The binder, a nanobody, covered a patch of strands, adjoining loops and helix edges on a DUF2849 domain-containing protein from Minwuia. Everything said here about structure and binding came from computer prediction, not measurement.

Target sequence: MSLNVITANRLNDGVVIFLTGNGWSTDLQQAETAEGKEATAALLTRAEAEPGVAVGPYEIAVERIGEELRPLRYRERLRVSGPSVDYLKPQAA

Starting nanobody: QVQLVESGGGSVQPGESLRLSCQASGRDSSLFMMAWYRQAPGKQRELVARIRDDGTTTYGDSAWGRFTISRDNTRNTVYLQMTSLNVEDTAVYYCNGIRPDEYDELQRYAYWGRGTQVTVSS

Computed backbone of the complex, before any changes:
Amino acid sequence: MSLNVITANRLNDGVVIFLTGNGWSTDLQQAETAEGKEATAALLTRAEAEPGVAVGPYEIAVERIGEELRPLRYRERLRVSGPSVDYLKPQAA
Amino acid sequence: QVQLVESGGGSVQPGESLRLSCQASGRDSSLFMMAWYRQAPGKQRELVARIRDDGTTTYGDSAWGRFTISRDNTRNTVYLQMTSLNVEDTAVYYCNGIRPDEYDELQRYAYWGRGTQVTVSS
Repeated sequence: MSLNVITANRLNDGVVIFLTGNGWSTDLQQAETAEGKEATAALLTRAEAEPGVAVGPYEIAVERIGEELRPLRYRERLRVSGPSVDYLKPQAA
Repeated sequence: QVQLVESGGGSVQPGESLRLSCQASGRDSSLFMMAWYRQAPGKQRELVARIRDDGTTTYGDSAWGRFTISRDNTRNTVYLQMTSLNVEDTAVYYCNGIRPDEYDELQRYAYWGRGTQVTVSS
């Protein structure tokens, strides 16, 4: 059974945020979790209703180890030599 | 560095159509998600349409039934076909792209174009 949280970039500054019960947080440990497809879809729908706050929301899989959440399989993403540091800035003038 | 460049904006009359394009270029310009947002004077920026690299789409309430997002992954380009335009569609339309970090699942990068003006005259 997959456990998920919703992540996005904050519109105003590009910072990575996670959906919580009361809004958004930069701290993964505050994120609201959803188990299974239906609960995950409900969280995503809530996130998509806030486009003035959150950009590009999508689910990521997590696991709970003790009281801590951490990403599941984050090291399985496509590997290429040395990722560049990219700045999260709007490019509007 | 990913750069997003919009084109296709302009002035049209109510009921007419426009097609917007946004091309992503630069290192690592294959993006997981691309989207169109818009911002009218005095309003907050809102989602128009979003498309993932697998073709999954989401539309904002303002676009429903009138706008179609599509992407060409070989050209790293996203399109917005807008039909039945009305004066409420007047806004700057911004291209957005999301690239997840390849190693840190908690890191993700958002890129924005400079925007293209769409004006629907009353």

Residues are numbered sequentially along each chain, not by an antibody scheme. At the start, the binder's CDR1 lay against target Tyr58, while its CDR2 residues Arg50 and Arg52 formed salt bridges with target Glu48 and Glu59. In CDR3, Arg108 hydrogen-bonded to target Asn9 and the backbone of Thr7, Val55 and Gly56, and Leu106 rested on target Phe18, Leu28 and Pro71.

Round 1 swapped binder tyrosine 103 to tryptophan, aspartate 104 to lysine and tyrosine 109 to asparagine, which was predicted to destabilize the complex severely. The original CDR3 residues had only grazed target Tyr74, Arg79 and Asn9. The variant could not be placed reliably, and such light contacts did not explain why.

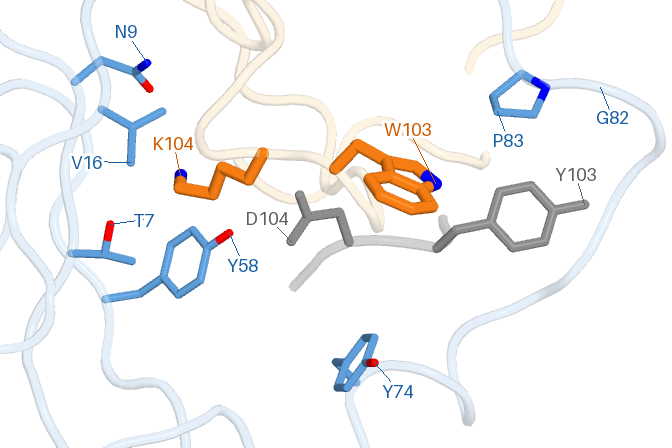
Binder Trp103 and Lys104 overlaid on the earlier pose near target Tyr58 and Tyr74, with old side chains gray, new ones orange and target residues blue. Each close-up shows one of several predicted models, with close polar atoms joined by dashes; the text goes by what most predictions agree on, which may be fewer bonds.

Round 2 changed arginine 52 to asparagine, glutamine 107 to tyrosine and arginine 108 to methionine. Of the two designs, the starting one was by far the better predicted binder. Gln107 had only brushed target Val16, but the arginines had supplied the Glu59 salt bridge and a network of hydrogen bonds. Losing either might explain why no dependable pose emerged.

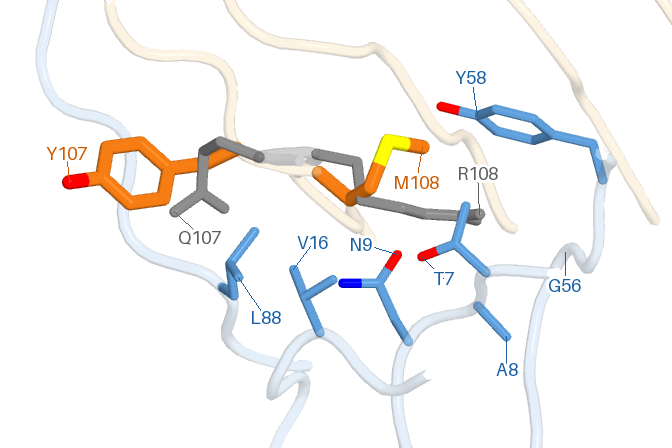
Binder Met108 and Tyr107 overlaid near target Asn9, Val16 and Tyr58.

Round 3 tried asparagine 96 to aspartate, which greatly worsened modelled binding. Asn96, at the base of CDR3, had scarcely reached target Val55. A charge beside that hydrophobic side chain may have been costly, but the variant gave no trustworthy pose to check.

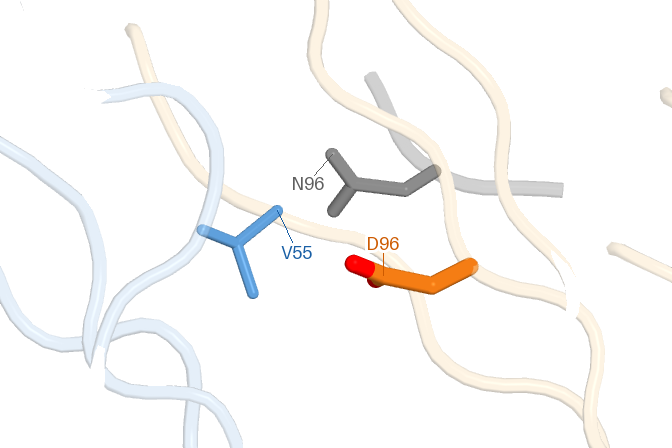
Binder Asp96 beside target Val55.

When round 4 introduced arginine 99 to serine and glutamate 102 to tyrosine, predicted binding weakened sharply. Neither original residue had held a lasting target contact, so the contacts could not account for the unresolved pose that followed.

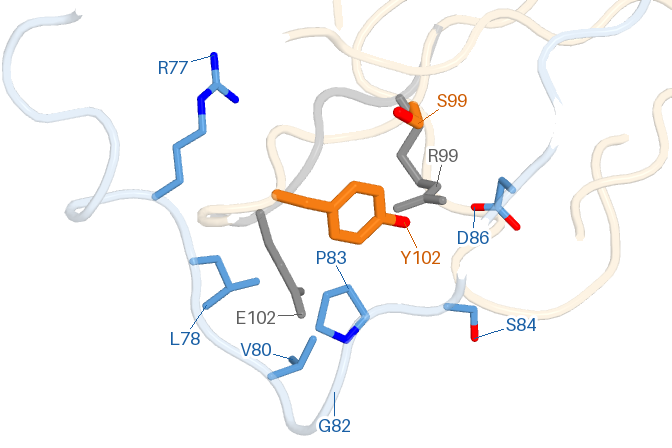
Binder Ser99 and Tyr102 overlaid near target Arg77, Pro83 and Ser84.

Round 5, arginine 108 to tyrosine alone, was computed to be strongly negative for binding. Arg108 had fitted among target Thr7, Ala8, Asn9, Val16 and Tyr58, and its replacement left no credible pose. Arginine's flexible stem ends in a group that can donate hydrogen bonds in several directions, which a rigid ring presumably could not imitate.

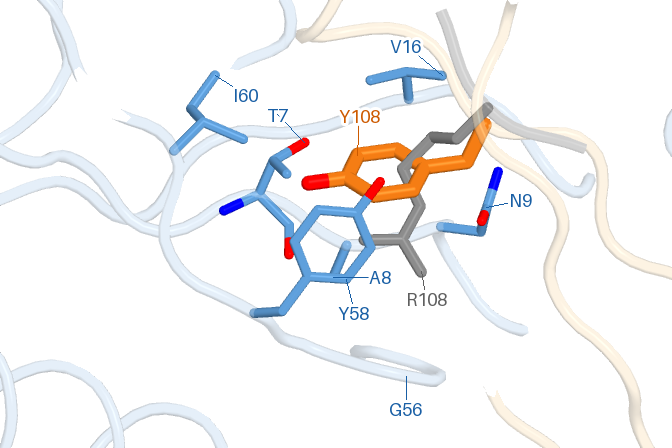
Binder Tyr108 overlaid near target Thr7, Asn9 and Tyr58.

Round 6 combined tyrosine 109 to histidine with alanine 110 to leucine, which stabilized the modelled complex and produced a new lead. His109 met target Ala93, whereas the tyrosine had skimmed Asn9, and Leu110 kept alanine's contact with Asn9. The pose shifted, bringing binder Ile98 against target Val55 and Pro100 against Tyr58. Binder Tyr37 lost its hydrogen bond to Gly56, and Arg108 lost its backbone-involving bonds to Asn9 and Val55. Better nonpolar packing may have outweighed these losses, though neither swap could be credited alone.

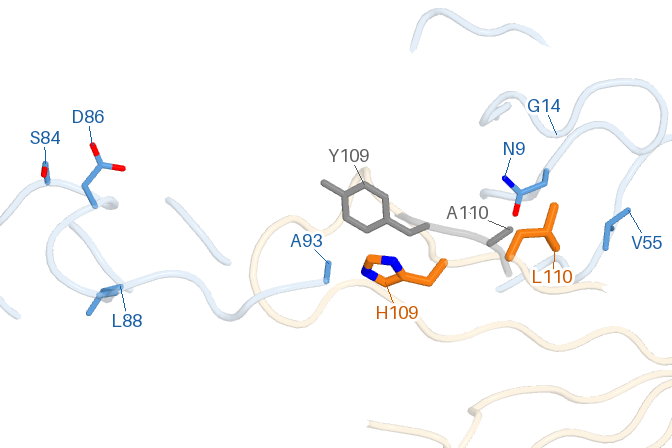
Binder His109 and Leu110 near target Asn9 and Ala93.

Round 7 tested arginine 108 to isoleucine, and the current lead remained much the better predicted binder. In the shifted pose, Arg108 bonded to target Asn9 and the backbone of Thr7, Ala8 and Gly56. Isoleucine's side chain cannot form hydrogen bonds, probably the reason no convincing pose appeared.

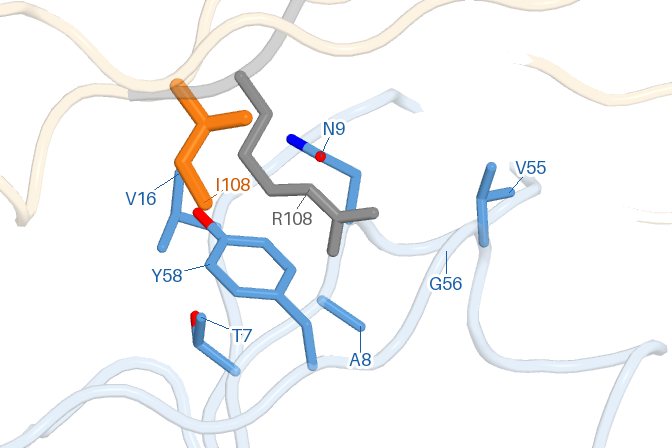
Binder Ile108 near target Thr7, Ala8 and Gly56.

Round 8 paired phenylalanine 32 to glycine with arginine 108 to methionine, greatly worsening expected binding and leaving the pose uncertain. Glycine removed the CDR1 ring that had leaned on target Tyr58, while methionine resembled arginine's stem without its polar tip. Either could have been responsible.

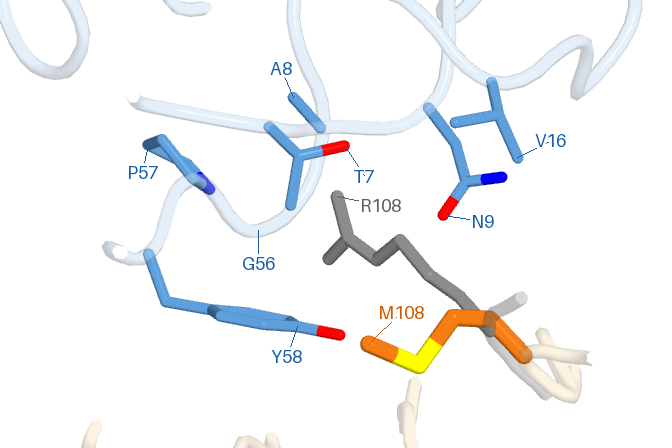
Binder Met108 overlaid near target Asn9, Gly56 and Tyr58.

With threonine 58 to tryptophan and arginine 108 to tyrosine in round 9, predicted binding fell steeply. Binder Thr58 had made only glancing contact with target Glu48. Tyrosine at 108 had already abolished a reliable pose by itself, so the same result here said little about tryptophan.

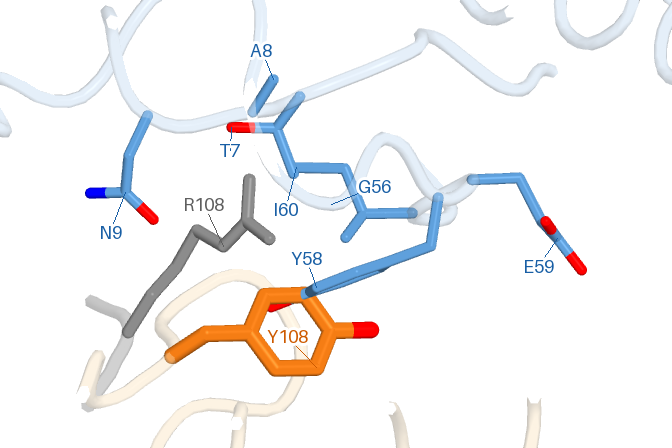
Binder Tyr108 overlaid near target Thr7, Gly56 and Tyr58.

Round 10, aspartate 101 to methionine with tyrosine 103 to arginine, was computed to be strongly unfavorable. Asp101 had grazed target Ala93, and Tyr103 had lain against Arg77 and Pro90. Making the loop more positive near a target arginine may have caused repulsion, but no firm pose was available to confirm it.

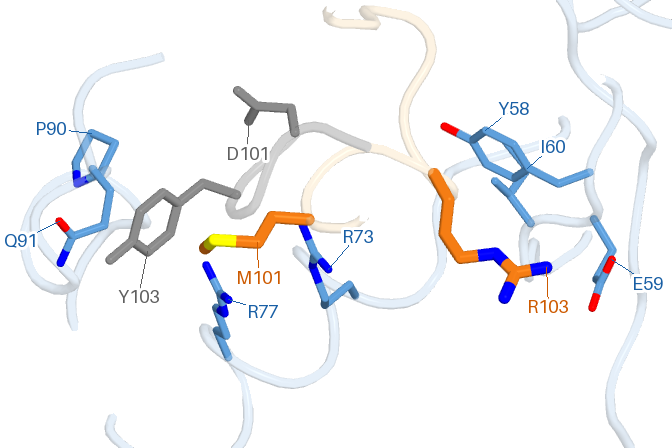
Binder Met101 and Arg103 overlaid near target Arg73, Arg77 and Pro90.

Round 11 swapped tyrosine 103 to aspartate, which stabilized the predicted complex and became the current lead. The ring's contacts with target Arg77 and Pro90 disappeared, and Asp103 found no steady partner, although binder Arg108 regained its bond to the Val55 backbone. Negative charge may have suited this arginine-rich stretch of the target, but the contacts alone did not establish that.

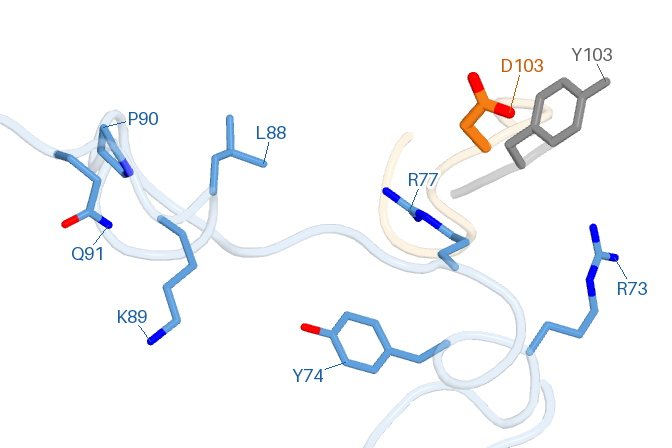
Binder Asp103 near target Arg73, Arg77 and Pro90.

Round 12 changed glutamate 105 to methionine and leucine 110 to threonine, and the current lead was again the better modelled binder. Met105 kept glutamate's contact with target Ile60 and added Pro71. Thr110 hydrogen-bonded to Asn9 where leucine had packed, and binder Trp112 gained contact with Val55. These additions did not explain the decline; losing the negative charge or leucine's bulk might have.

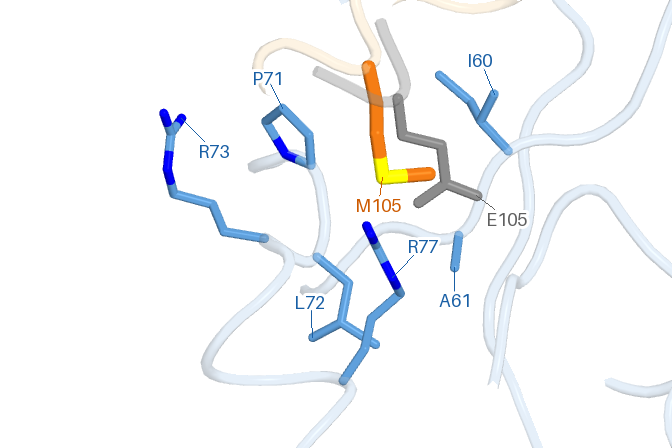
Binder Met105 near target Ile60 and Pro71.

Round 13 returned histidine 109 to tyrosine, which worsened predicted binding. Neither residue touched the target consistently in this background, but binder Glu105 lost contact with target Ile60. Histidine's advantage was therefore probably indirect, perhaps through the shape of CDR3.

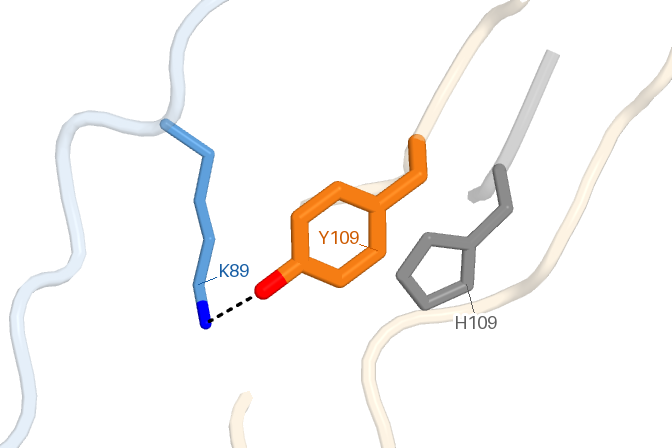
Binder Tyr109 near target Lys89.

When round 14 introduced glutamate 105 to aspartate, computed binding weakened. The shorter residue stayed against target Ile60 and gained both a salt bridge and a backbone-to-backbone hydrogen bond with Arg73, to which the backbone of binder Glu102 also bonded. However, binder Leu106 lost target Leu28. The new polar contacts, which compete with water, may not have repaid that hydrophobic loss.

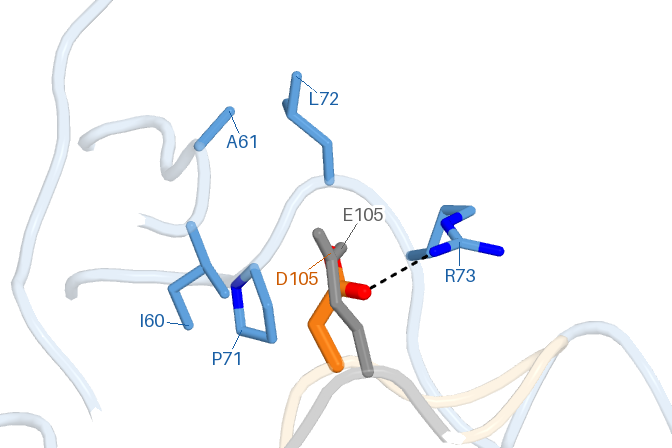
Binder Asp105 near target Ile60 and Arg73.

Round 15 combined threonine 58 to valine, glutamate 105 to aspartate and glutamine 107 to isoleucine. The computed outcome was positive for binding, and the variant took the lead. Binder Val58 packed against target Glu48 in place of threonine's hydrogen bond. Ile107 reached target Val85, a hydrophobic match where glutamine had held no stable contact. The Arg73 bonds and the loss of Leu28 recurred, and binder Asp103 now formed a salt bridge with target Arg75. Since Asp105 alone had been unfavorable, the gain apparently required Val58, Ile107 or both.

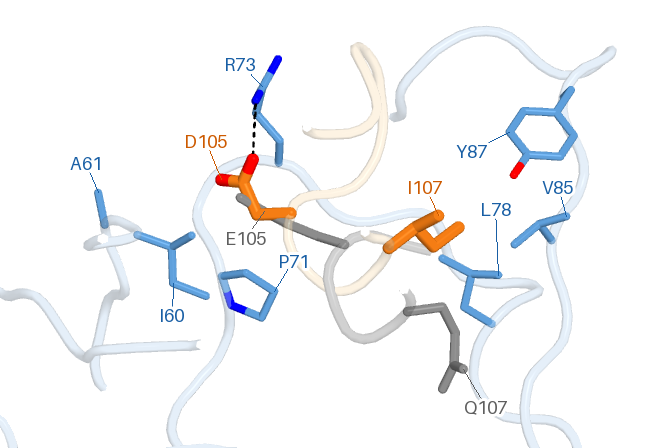
Binder Asp105 and Ile107 near target Ile60, Arg73 and Val85.

Round 16 swapped isoleucine 107 to glycine and histidine 109 to tyrosine, which destabilized the modelled complex. Gly107 gave up target Val85 and merely brushed Tyr58, while position 109 still had no steady partner. The pose shifted: binder Asp105 reached Pro71 and Leu106 recovered Leu28, but Glu102 lost Arg73 and Asp103 lost Arg75. Isoleucine may have anchored the loop, although Tyr109 had been unfavorable before and could have shared the blame.

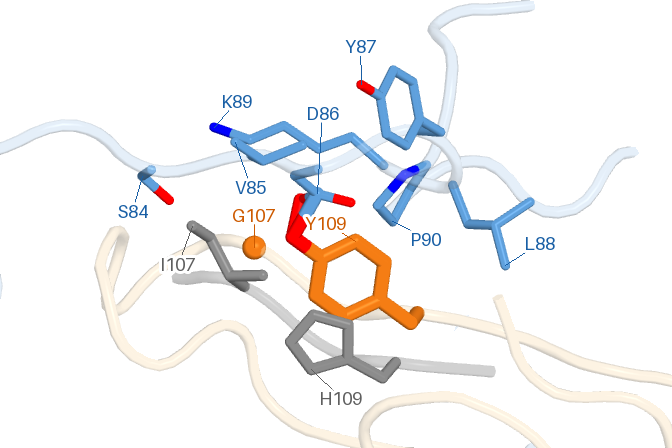
Binder Gly107 and Tyr109 near target Val85, Tyr87 and Lys89.

The best design was that of round 15, carrying Val58, Asp103, Asp105, Ile107, His109 and Leu110. It had a confidently modelled interface and was predicted to bind far better than the start.

Final nanobody: QVQLVESGGGSVQPGESLRLSCQASGRDSSLFMMAWYRQAPGKQRELVARIRDDGTTVYGDSAWGRFTISRDNTRNTVYLQMTSLNVEDTAVYYCNGIRPDEDDDLIRHLYWGRGTQVTVSS

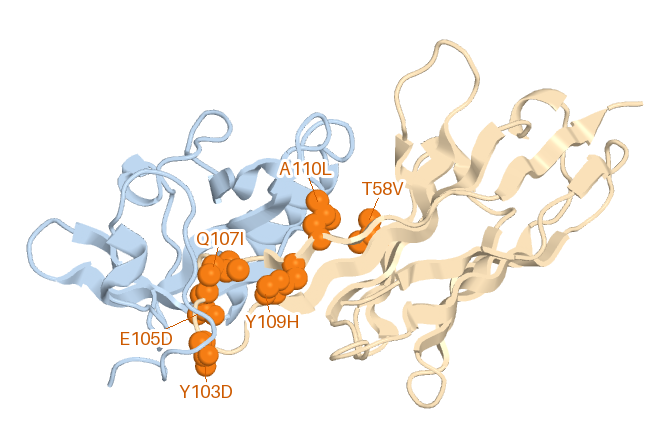
The final complex, with the target pale blue, the binder pale orange and side chains changed from the start as orange spheres.

For this target, the predictions favored arginine at binder position 108, bonding to target Asn9 and the backbone of Thr7, Val55 and Gly56; every variant lacking it fared far worse. Around it lay nonpolar binder side chains: Phe32, Met33 and Pro100 on Tyr58, Tyr37, Ile98 and Trp112 on Val55, and Leu106 on Phe18, Pro71 and Tyr74. Binder Arg52 retained its salt bridge to Glu59, though its value was never isolated.

The predictions also favored aspartate at 103, facing the target's arginines, and histidine over tyrosine at 109. Leu110 against Asn9 succeeded only as part of a pair, and Asp105 against Arg73 only alongside Val58 on Glu48 and Ile107 on Val85. They argued against aspartate at 96 and, less certainly, against making residues 101 to 105 less acidic. Extra contacts alone did not guarantee better predicted binding.